Side-chain edits to a minibinder for a Spirochaetales glutaredoxin

The target is a glutaredoxin from Spirochaetales, possibly a single domain of the full protein. Its site combines helical surface with a strand and neighbouring loops, and a 63-residue minibinder is modelled against it. All structures and effects on binding described here are computed, not measured.

Target sequence: MSVTLILNGGIKSCCSVTPTEVVKNSVRSWLPEEVELKVIDITNEPYELSGLAATAEKYFKEKVYPLVYVKDQLAMIGGVPNKKELLGMVKGEIEFGITEKDIVEAAKSLGYAE

Starting binder: FLRIQRVKKGGKYILLVILFEDDKTKVLAIYEDDGKIIKKEEITEKMSEEEVEDFVAYLLDNN

Predicted structure:
């Protein structure tokens, strides 16, 4: 059981940035000890996106961050689930999973693709 | 910001796509039942970041 966050310098809002370490500490506090948490900040270390994340980056560039995986499945692009959502995904109470079709449909709907 | 997520609730899927950029908000909610799209909602009026977060929470808690 694992949760992976891939960040680009933290989480940004209109007036502030929540640093990566603060995001990590918050999410760690939500998750049970048996859940592995992996946090990657691409400003601190090289990381190459693959699969669905690479497809999303092709269309949306830096807007794809943060990327969130639960059980090695891409759960969210562009945000981190709140505590309730994340725990529900981990426990299997909320079914999730972004597909390539979802990414392409979003890109078309937002004008990034035809 | 951009947000994309797909969740399943009550046997139905919701693909939620949110783009908030330059005081514009585009929210697309695509509802699927048994692999078929049954409803699409598009909201292009101005919404604050807080209003978007409240809307997302409402969708996840009530469907």
């Amino acid at each position: 059981m694992s949760v992976t966050l891939i960040l680009n310098g933290g989480i940004k809002s209109c007036c502030s940035v929540t640093p990566t370490e603060v995001v990590k500490n918050s999410v760690r506090s939500w998750l049970p000890e048996e859940v592995e948490l992996k946090v990657i900040d691409i400003t601190n270390e090289p990381y190459e996106l693959s699969g669905l994340a690479a497809t999303a980056e092709k269309y949306f560039k830096e807007k794809v961050y943060p990327l969130v995986y639960v059980k090695d499945q891409l759960a969210m692009i562009g945000g981190v689930p709140n505590k309730k959502e994340l725990l529900g995904m981990v426990k299997g109470e909320i079914e999730f999973g972004i597909t390539e079709k979802d990414i392409v449909e979003a890109a078309k709907s937002l004008g990034y693709a035809e | 910001f951009l947000r994309i997520q797909r969740v399943k609730k009550g046997g139905k899927y919701i693909l939620l796509v949110i783009l908030f950029e330059d005081d514009k908000t585009k929210v697309l909610a695509i509802y699927e039942d048994d692999g078929k799209i049954i409803k699409k909602e598009e909201i292009t009026e101005k919404m604050s970041e807080e209003e978007v977060e409240d809307f997302v929470a409402y969708l996840l808690d009530n469907n």

The starting binder presents three strands to the site. Its first strand pairs backbone to backbone with target Ile77 and Glu95, while the second and third lie against the target helix bearing Asp102 and Leu110. Each round edits the template, the best design so far, and is compared with it. Edits are always in the binder, and three-letter residue names refer to the target unless marked as the binder's.

Round 1 changes arginine 3 to tyrosine, isoleucine 4 to valine and lysine 8 to arginine. The design is predicted to bind far worse, and the template stays. The original side chains touch Met76, the Phe60/Ile77/Ala106 patch and Glu95, respectively. The edited binder has no reliable placement, so the loss cannot be traced to one edit.

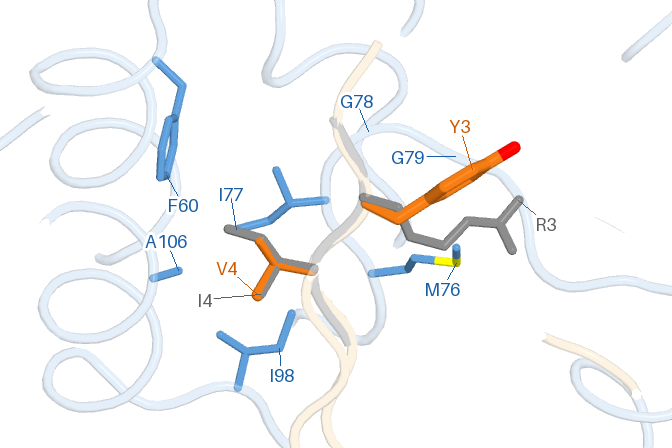
Isoleucine 4 to valine and arginine 3 to tyrosine near Phe60, Met76 and Ile77, with old side chains gray, new ones orange and target residues blue. Each close-up shows one of several predicted models, with close polar atoms joined by dashes; the text goes by what most predictions agree on, which may be fewer bonds.

In round 2, lysine 26 to arginine and glutamate 49 to aspartate are predicted to strengthen binding, and both enter the template. Lysine hydrogen-bonds to the Ser109 backbone and rests on Leu110. Arginine keeps these contacts and also bonds to the Leu110 backbone, plausibly because its broad guanidinium group can span neighbouring carbonyls. Position 49 only grazes the target in either form, making arginine the likelier contributor.

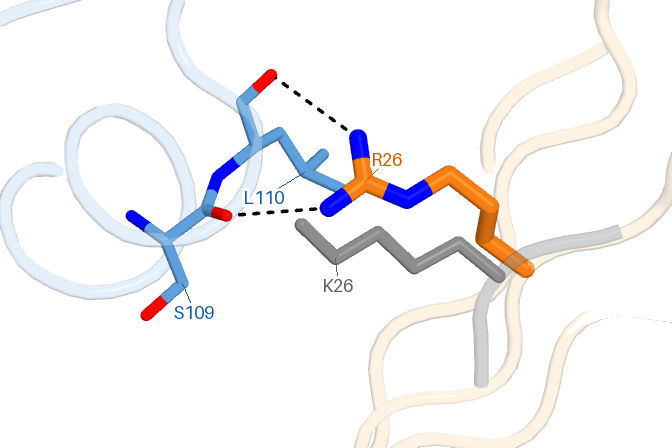
Lysine 26 to arginine beside Ser109 and Leu110.

Round 3 pairs glutamine 5 to phenylalanine with tyrosine 13 to tryptophan. The pair is predicted to be helpful and is carried forward. Position 5 still lies on Met76, now offering a nonpolar ring that suits methionine. Tryptophan gives up the tyrosine's hydrogen bond to Glu95 but covers both Glu95 and Phe96, and binder Arg6 gains hydrogen bonds to the Gly97 backbone. Better nonpolar coverage may explain the gain.

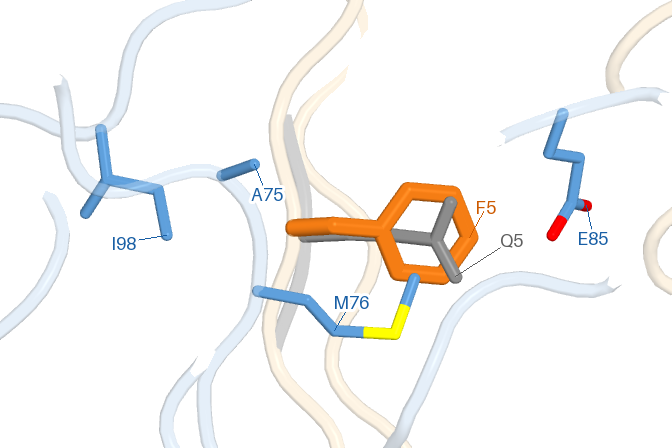
Glutamine 5 to phenylalanine near Ala75, Met76 and Ile98.

Round 4 introduces lysine 8 to leucine, lysine 40 to arginine and glutamate 41 to isoleucine. This design is predicted to bind better and becomes the template. Leucine keeps the backbone pairing and packing with Glu95, so those contacts need no positive charge. Arginine 40, on the fourth strand, retains the salt bridge to Glu105 and adds a hydrogen bond to Ser109. Position 41 makes no lasting contact, while binder Glu21 gains a hydrogen bond to Tyr112. The individual contributions are unresolved.

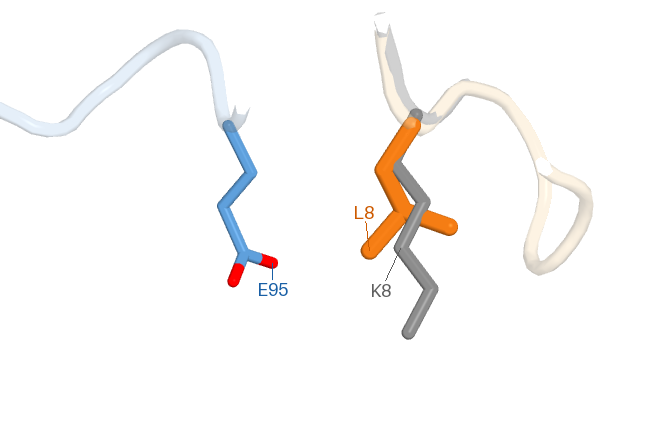
Lysine 8 to leucine beside Glu95.

Arginine 6 to tyrosine and arginine 26 to isoleucine, in round 5, are predicted to weaken binding greatly and are dropped. Arginine 6 bonds to Gly97, lies against Ile98 and forms a salt bridge with Asp102, while arginine 26 bonds to the Ser109 backbone. No dependable pose remains, perhaps because neither replacement supplies the same charge or hydrogen-bond donors.

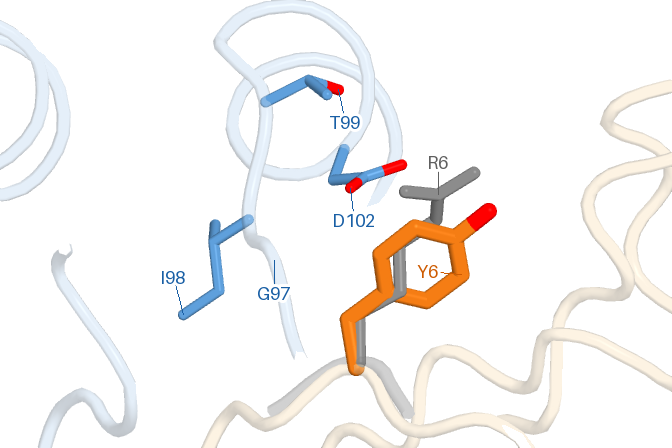
Arginine 6 to tyrosine near Gly97, Ile98 and Asp102.

Round 6 tests isoleucine 30 to valine and serine 48 to threonine. They are predicted to be harmless but bring no gain, so the template stands. The shorter valine loses contact with Glu105, suggesting that this contact is dispensable. Position 48, in a loop, has no steady contact either way.

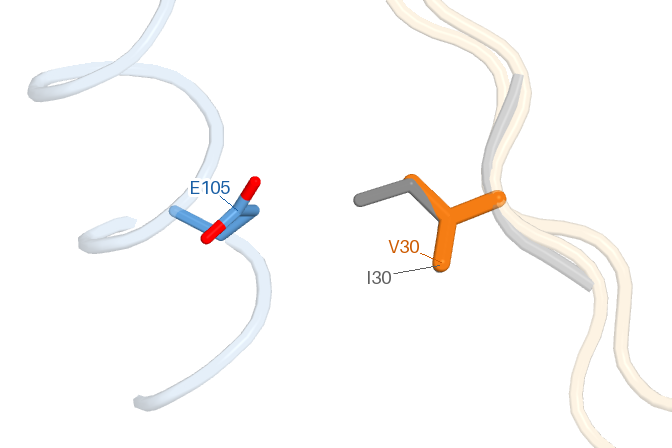
Isoleucine 30 to valine near Glu105.

Round 7 combines phenylalanine 5 to methionine, arginine 6 to glutamine and leucine 19 to tyrosine. The combination is expected to hurt binding and is not kept. Methionine still touches Met76. Glutamine keeps the Gly97 bonds but leaves Ile98 and trades the Asp102 salt bridge for a hydrogen bond. Tyrosine extends from Leu110 to Lys63 and bonds to Tyr112, which binder Glu21 releases. The lost charge pair is one plausible cost.

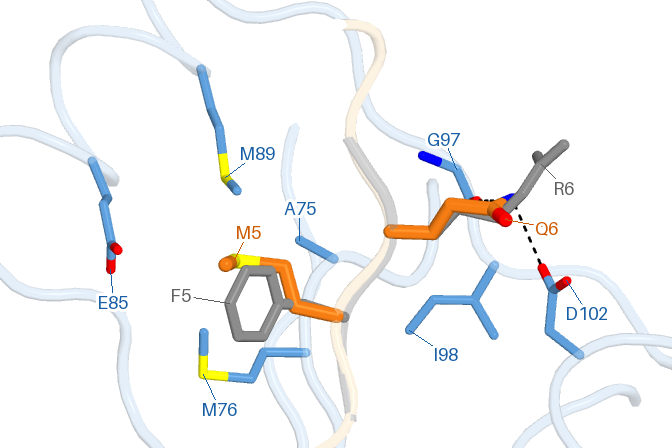
Arginine 6 to glutamine and phenylalanine 5 to methionine near Met76, Gly97 and Asp102.

With leucine 19 to phenylalanine and arginine 40 to valine, the round 8 design is predicted to bind much worse, leaving the template in place. The ring adds Lys63 and Tyr112 to the Leu110 contact, but binder Glu21 again loses Tyr112. Valine reaches neither Glu105 nor Ser109. The added packing apparently does not repay the lost polar interactions.

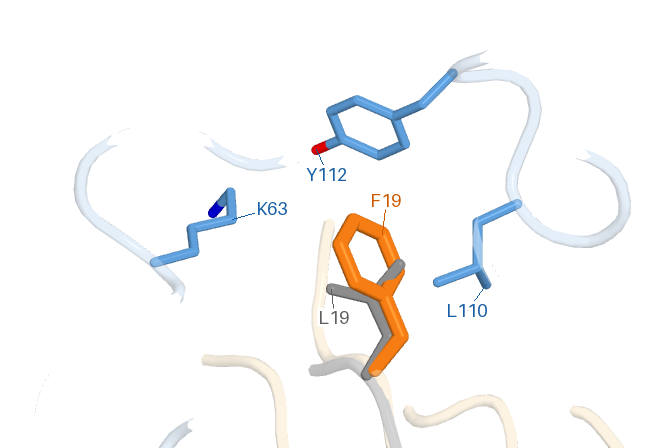
Leucine 19 to phenylalanine among Lys63, Leu110 and Tyr112.

Round 9 changes lysine 12 to valine and aspartate 61 to asparagine. Predicted binding is essentially unchanged, and the edits are not adopted. Neither position holds a steady target contact before or after, which fits the outcome.

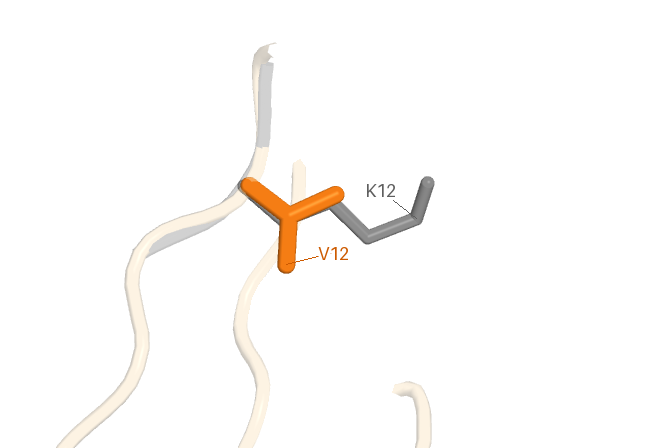
Lysine 12 to valine, with no target residue close enough to be drawn.

In round 10, leucine 2 to phenylalanine and tryptophan 13 to histidine are predicted to be very harmful, and both are discarded. Phenylalanine keeps Phe60 and Lys63 and adds Ile77, but the smaller, more polar histidine loses Glu95 and Phe96. Binder Arg6 also loses Ile98 and one bond to Gly97. A looser hold on this target loop is a likely cause.

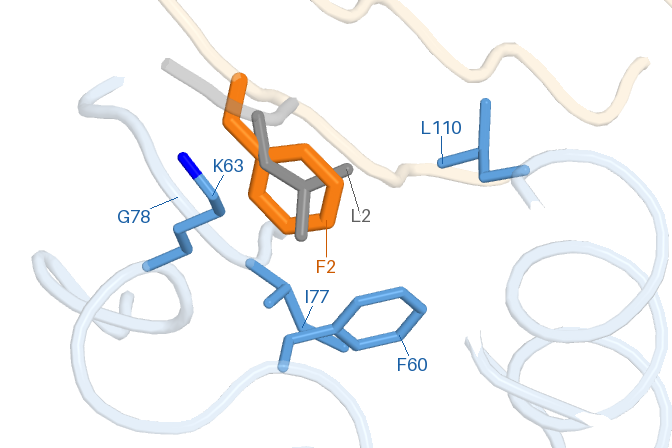
Leucine 2 to phenylalanine near Phe60, Lys63 and Ile77.

Round 11 makes the edits isoleucine 4 to lysine, leucine 8 to methionine and leucine 15 to methionine. They are predicted to weaken binding sharply and are set aside. The pose shifts, with lysine leaving Phe60 and Ile77 to pair with Gly97 and Asp102. Position 8 loses Glu95, while position 15 adds Glu105 to its Asp102 contact. A charge facing the nonpolar patch probably pushes the strand out of register.

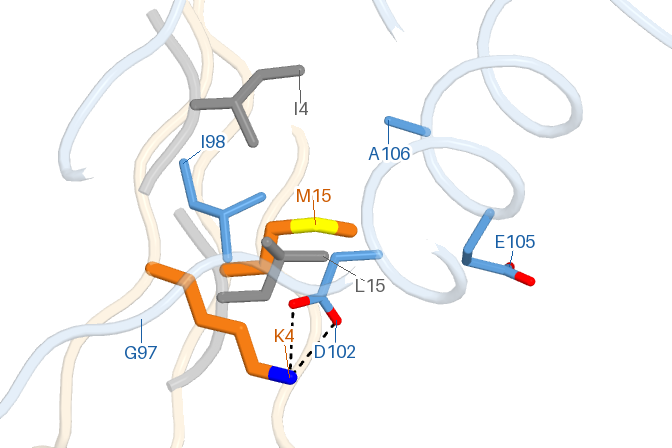
Isoleucine 4 to lysine and leucine 15 to methionine near Gly97, Asp102 and Glu105, with the old binder laid onto the new pose.

Leucine 2 to isoleucine and leucine 15 to valine follow in round 12. The result is predicted to bind far worse, so the template is retained. Isoleucine keeps Phe60 and Lys63 and adds Leu110, and valine still touches Asp102. Elsewhere, binder Val17, Glu21 and Ile30 lose Leu110, Tyr112 and Glu105, respectively. Branching close to the backbone may alter the fit, but the contacts do not readily explain so large a drop.

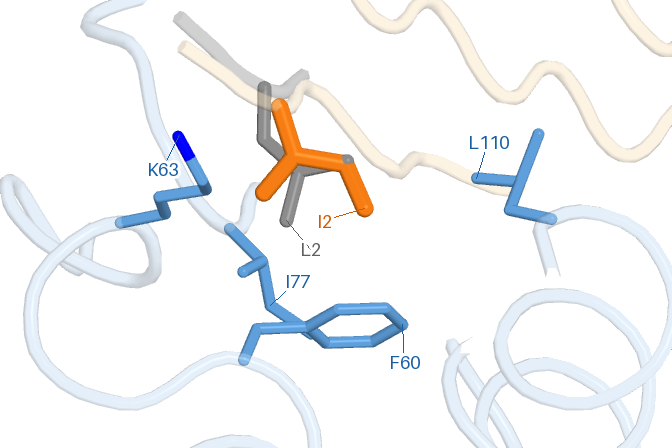
Leucine 2 to isoleucine near Phe60, Lys63 and Leu110.

Round 13 brings phenylalanine 5 to tyrosine, arginine 6 to isoleucine and valine 17 to leucine. These are expected to hurt binding badly and are rejected. No trustworthy pose is obtained. Isoleucine cannot pair with Asp102, and leucine might crowd Ala106 and Leu110 where valine fits, but neither explanation is tested alone.

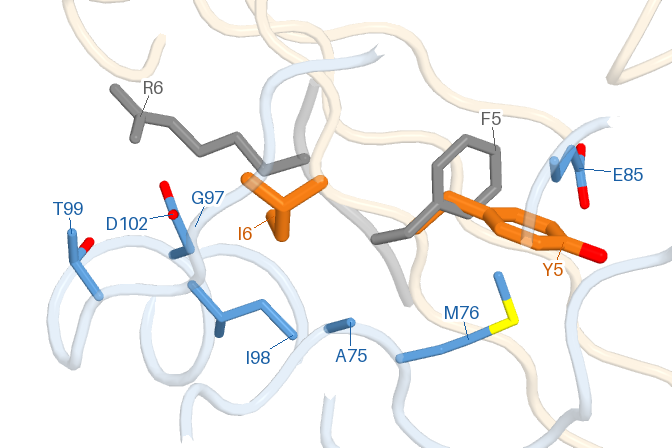
Arginine 6 to isoleucine and phenylalanine 5 to tyrosine near Met76, Gly97 and Asp102.

For round 14, tryptophan 13 to phenylalanine and leucine 28 to tyrosine are predicted to weaken binding substantially, and the template stays. Leucine 28 only brushes the target helix, whereas tyrosine lies against Ser109 and Leu110 and bonds to the Ser109 backbone. Phenylalanine, however, loses Phe96 and scarcely reaches Glu95. As with histidine, a single ring seems too small to replace tryptophan.

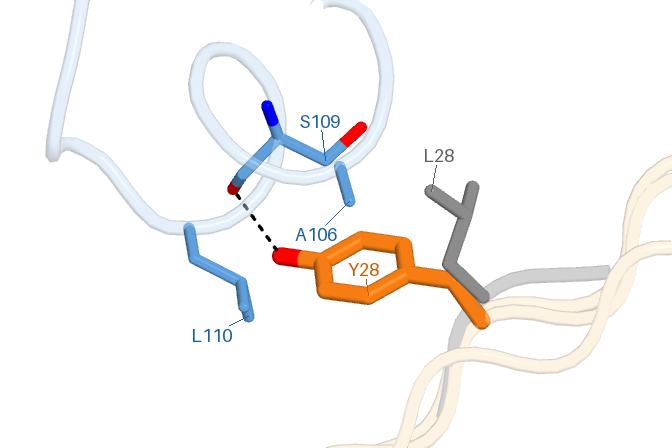
Leucine 28 to tyrosine near Ala106, Ser109 and Leu110.

Round 15 changes leucine 2 to histidine and arginine 6 to glutamate. The pair is predicted to be severely harmful and is not retained. The binder adopts a different pose in which neither position keeps a steady contact. Glutamate would be expected to repel Asp102, and histidine is probably a poorer partner than leucine for Phe60.

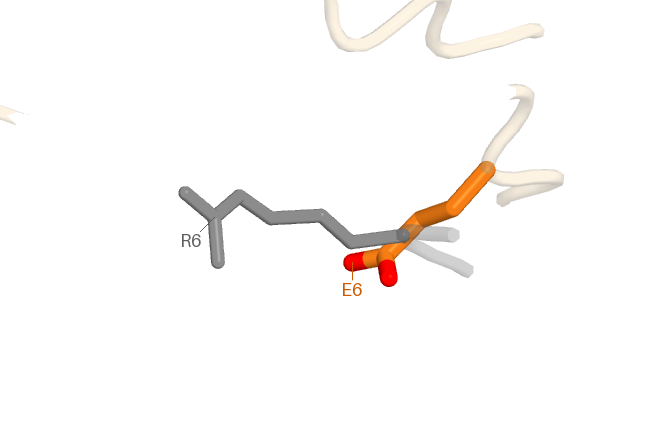
Arginine 6 to glutamate, with the old binder laid onto the new pose and no target residue close enough to be drawn.

Round 16 tests isoleucine 4 to phenylalanine, arginine 26 to leucine and isoleucine 30 to tyrosine. The design is predicted to bind much worse and does not replace the template. Phenylalanine keeps Ile77 but leaves Phe60 for Ile98, Asp102, Ile103 and Ala106. Leucine rests on Leu110 without bonding to Ser109. Tyrosine exchanges packing on Glu105 for a Ser109 hydrogen bond, and binder Arg40 loses its salt bridge. The bulkier rings may disturb the fit along the helix.

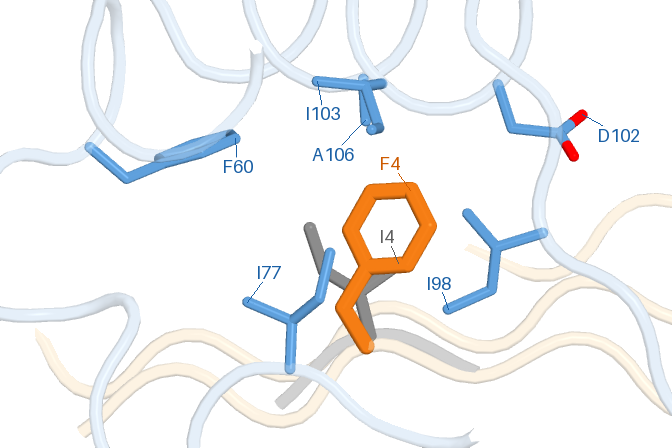
Isoleucine 4 to phenylalanine among Phe60, Ile77, Ile98 and Ala106.

In round 17, leucine 8 to arginine and threonine 25 to valine are expected to hurt binding, and neither is kept. Arginine preserves the Glu95 contacts and adds a salt bridge, while position 25 stays out of steady contact. Binder Glu21 switches from Tyr112 to Lys63, and binder Ile30 loses Glu105. The contacts offer no clear explanation, although an exposed salt bridge often contributes little.

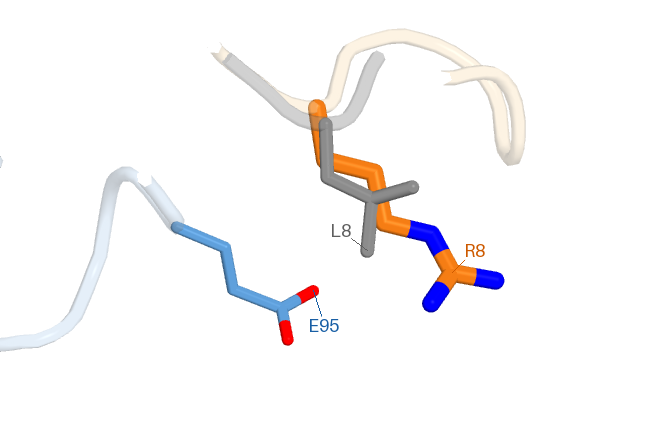
Leucine 8 to arginine beside Glu95.

Round 18 joins arginine 6 to glutamine with tryptophan 13 to phenylalanine. Together they are predicted to weaken binding greatly, and the template is unchanged. Glutamine keeps the backbone pairing with Gly97 but loses Ile98 and only hydrogen-bonds to Asp102. Phenylalanine holds neither Glu95 nor Phe96. Both edits thus appear to loosen the same stretch of the target.

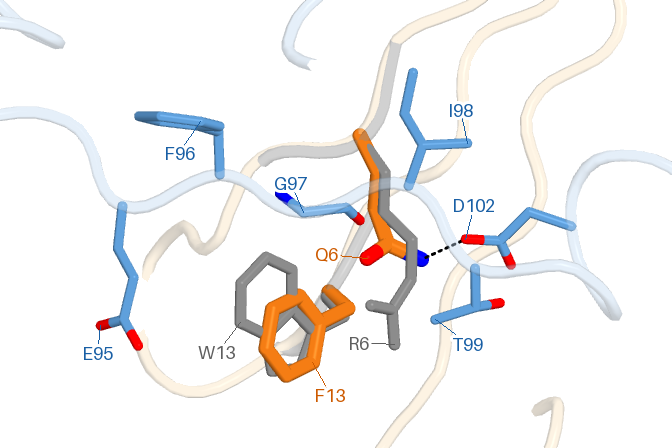
Arginine 6 to glutamine and tryptophan 13 to phenylalanine near Glu95, Phe96, Gly97 and Asp102.

The best design overall is the round 4 template, which carries the edits of rounds 2, 3 and 4. It is predicted to bind far better than the starting binder, with a confidently modelled interface.

Final binder: FLRIFRVLKGGKWILLVILFEDDKTRVLAIYEDDGKIIKRIEITEKMSDEEVEDFVAYLLDNN

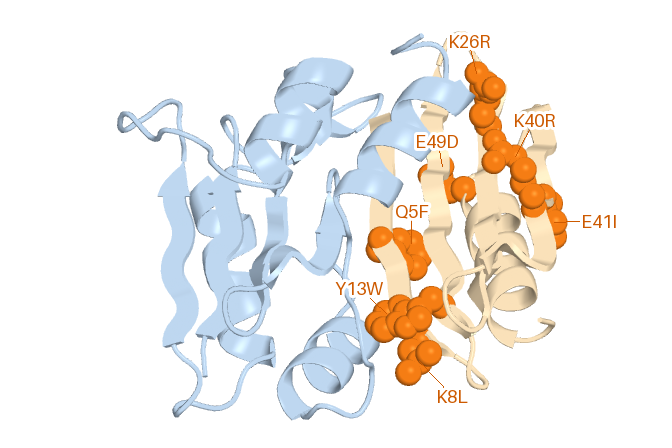
The final complex, with the target pale blue, the binder pale orange and side chains that differ from the start as orange spheres.

The predictions favor a first strand paired with the target backbone at Ile77, Gly97 and Glu95 through binder positions 4, 6 and 8. Its preferred side chains are leucine 2 and isoleucine 4 against Phe60, phenylalanine 5 on Met76, arginine 6 paired with Asp102, and leucine 8 along Glu95. They also favor tryptophan 13 over Glu95 and Phe96, modest aliphatic residues at 15, 17 and 19 against the helix, and arginines at 26 and 40 to reach Ser109 and Glu105. Because edits come in groups, these preferences are inferences. The models argue against replacing those arginines, shrinking the ring at 13, placing a charge at 4, or adding aromatic bulk at 2, 4 or 19, whereas the changes tried at 12, 30, 48 and 61 appear to be tolerated in rounds 6 and 9.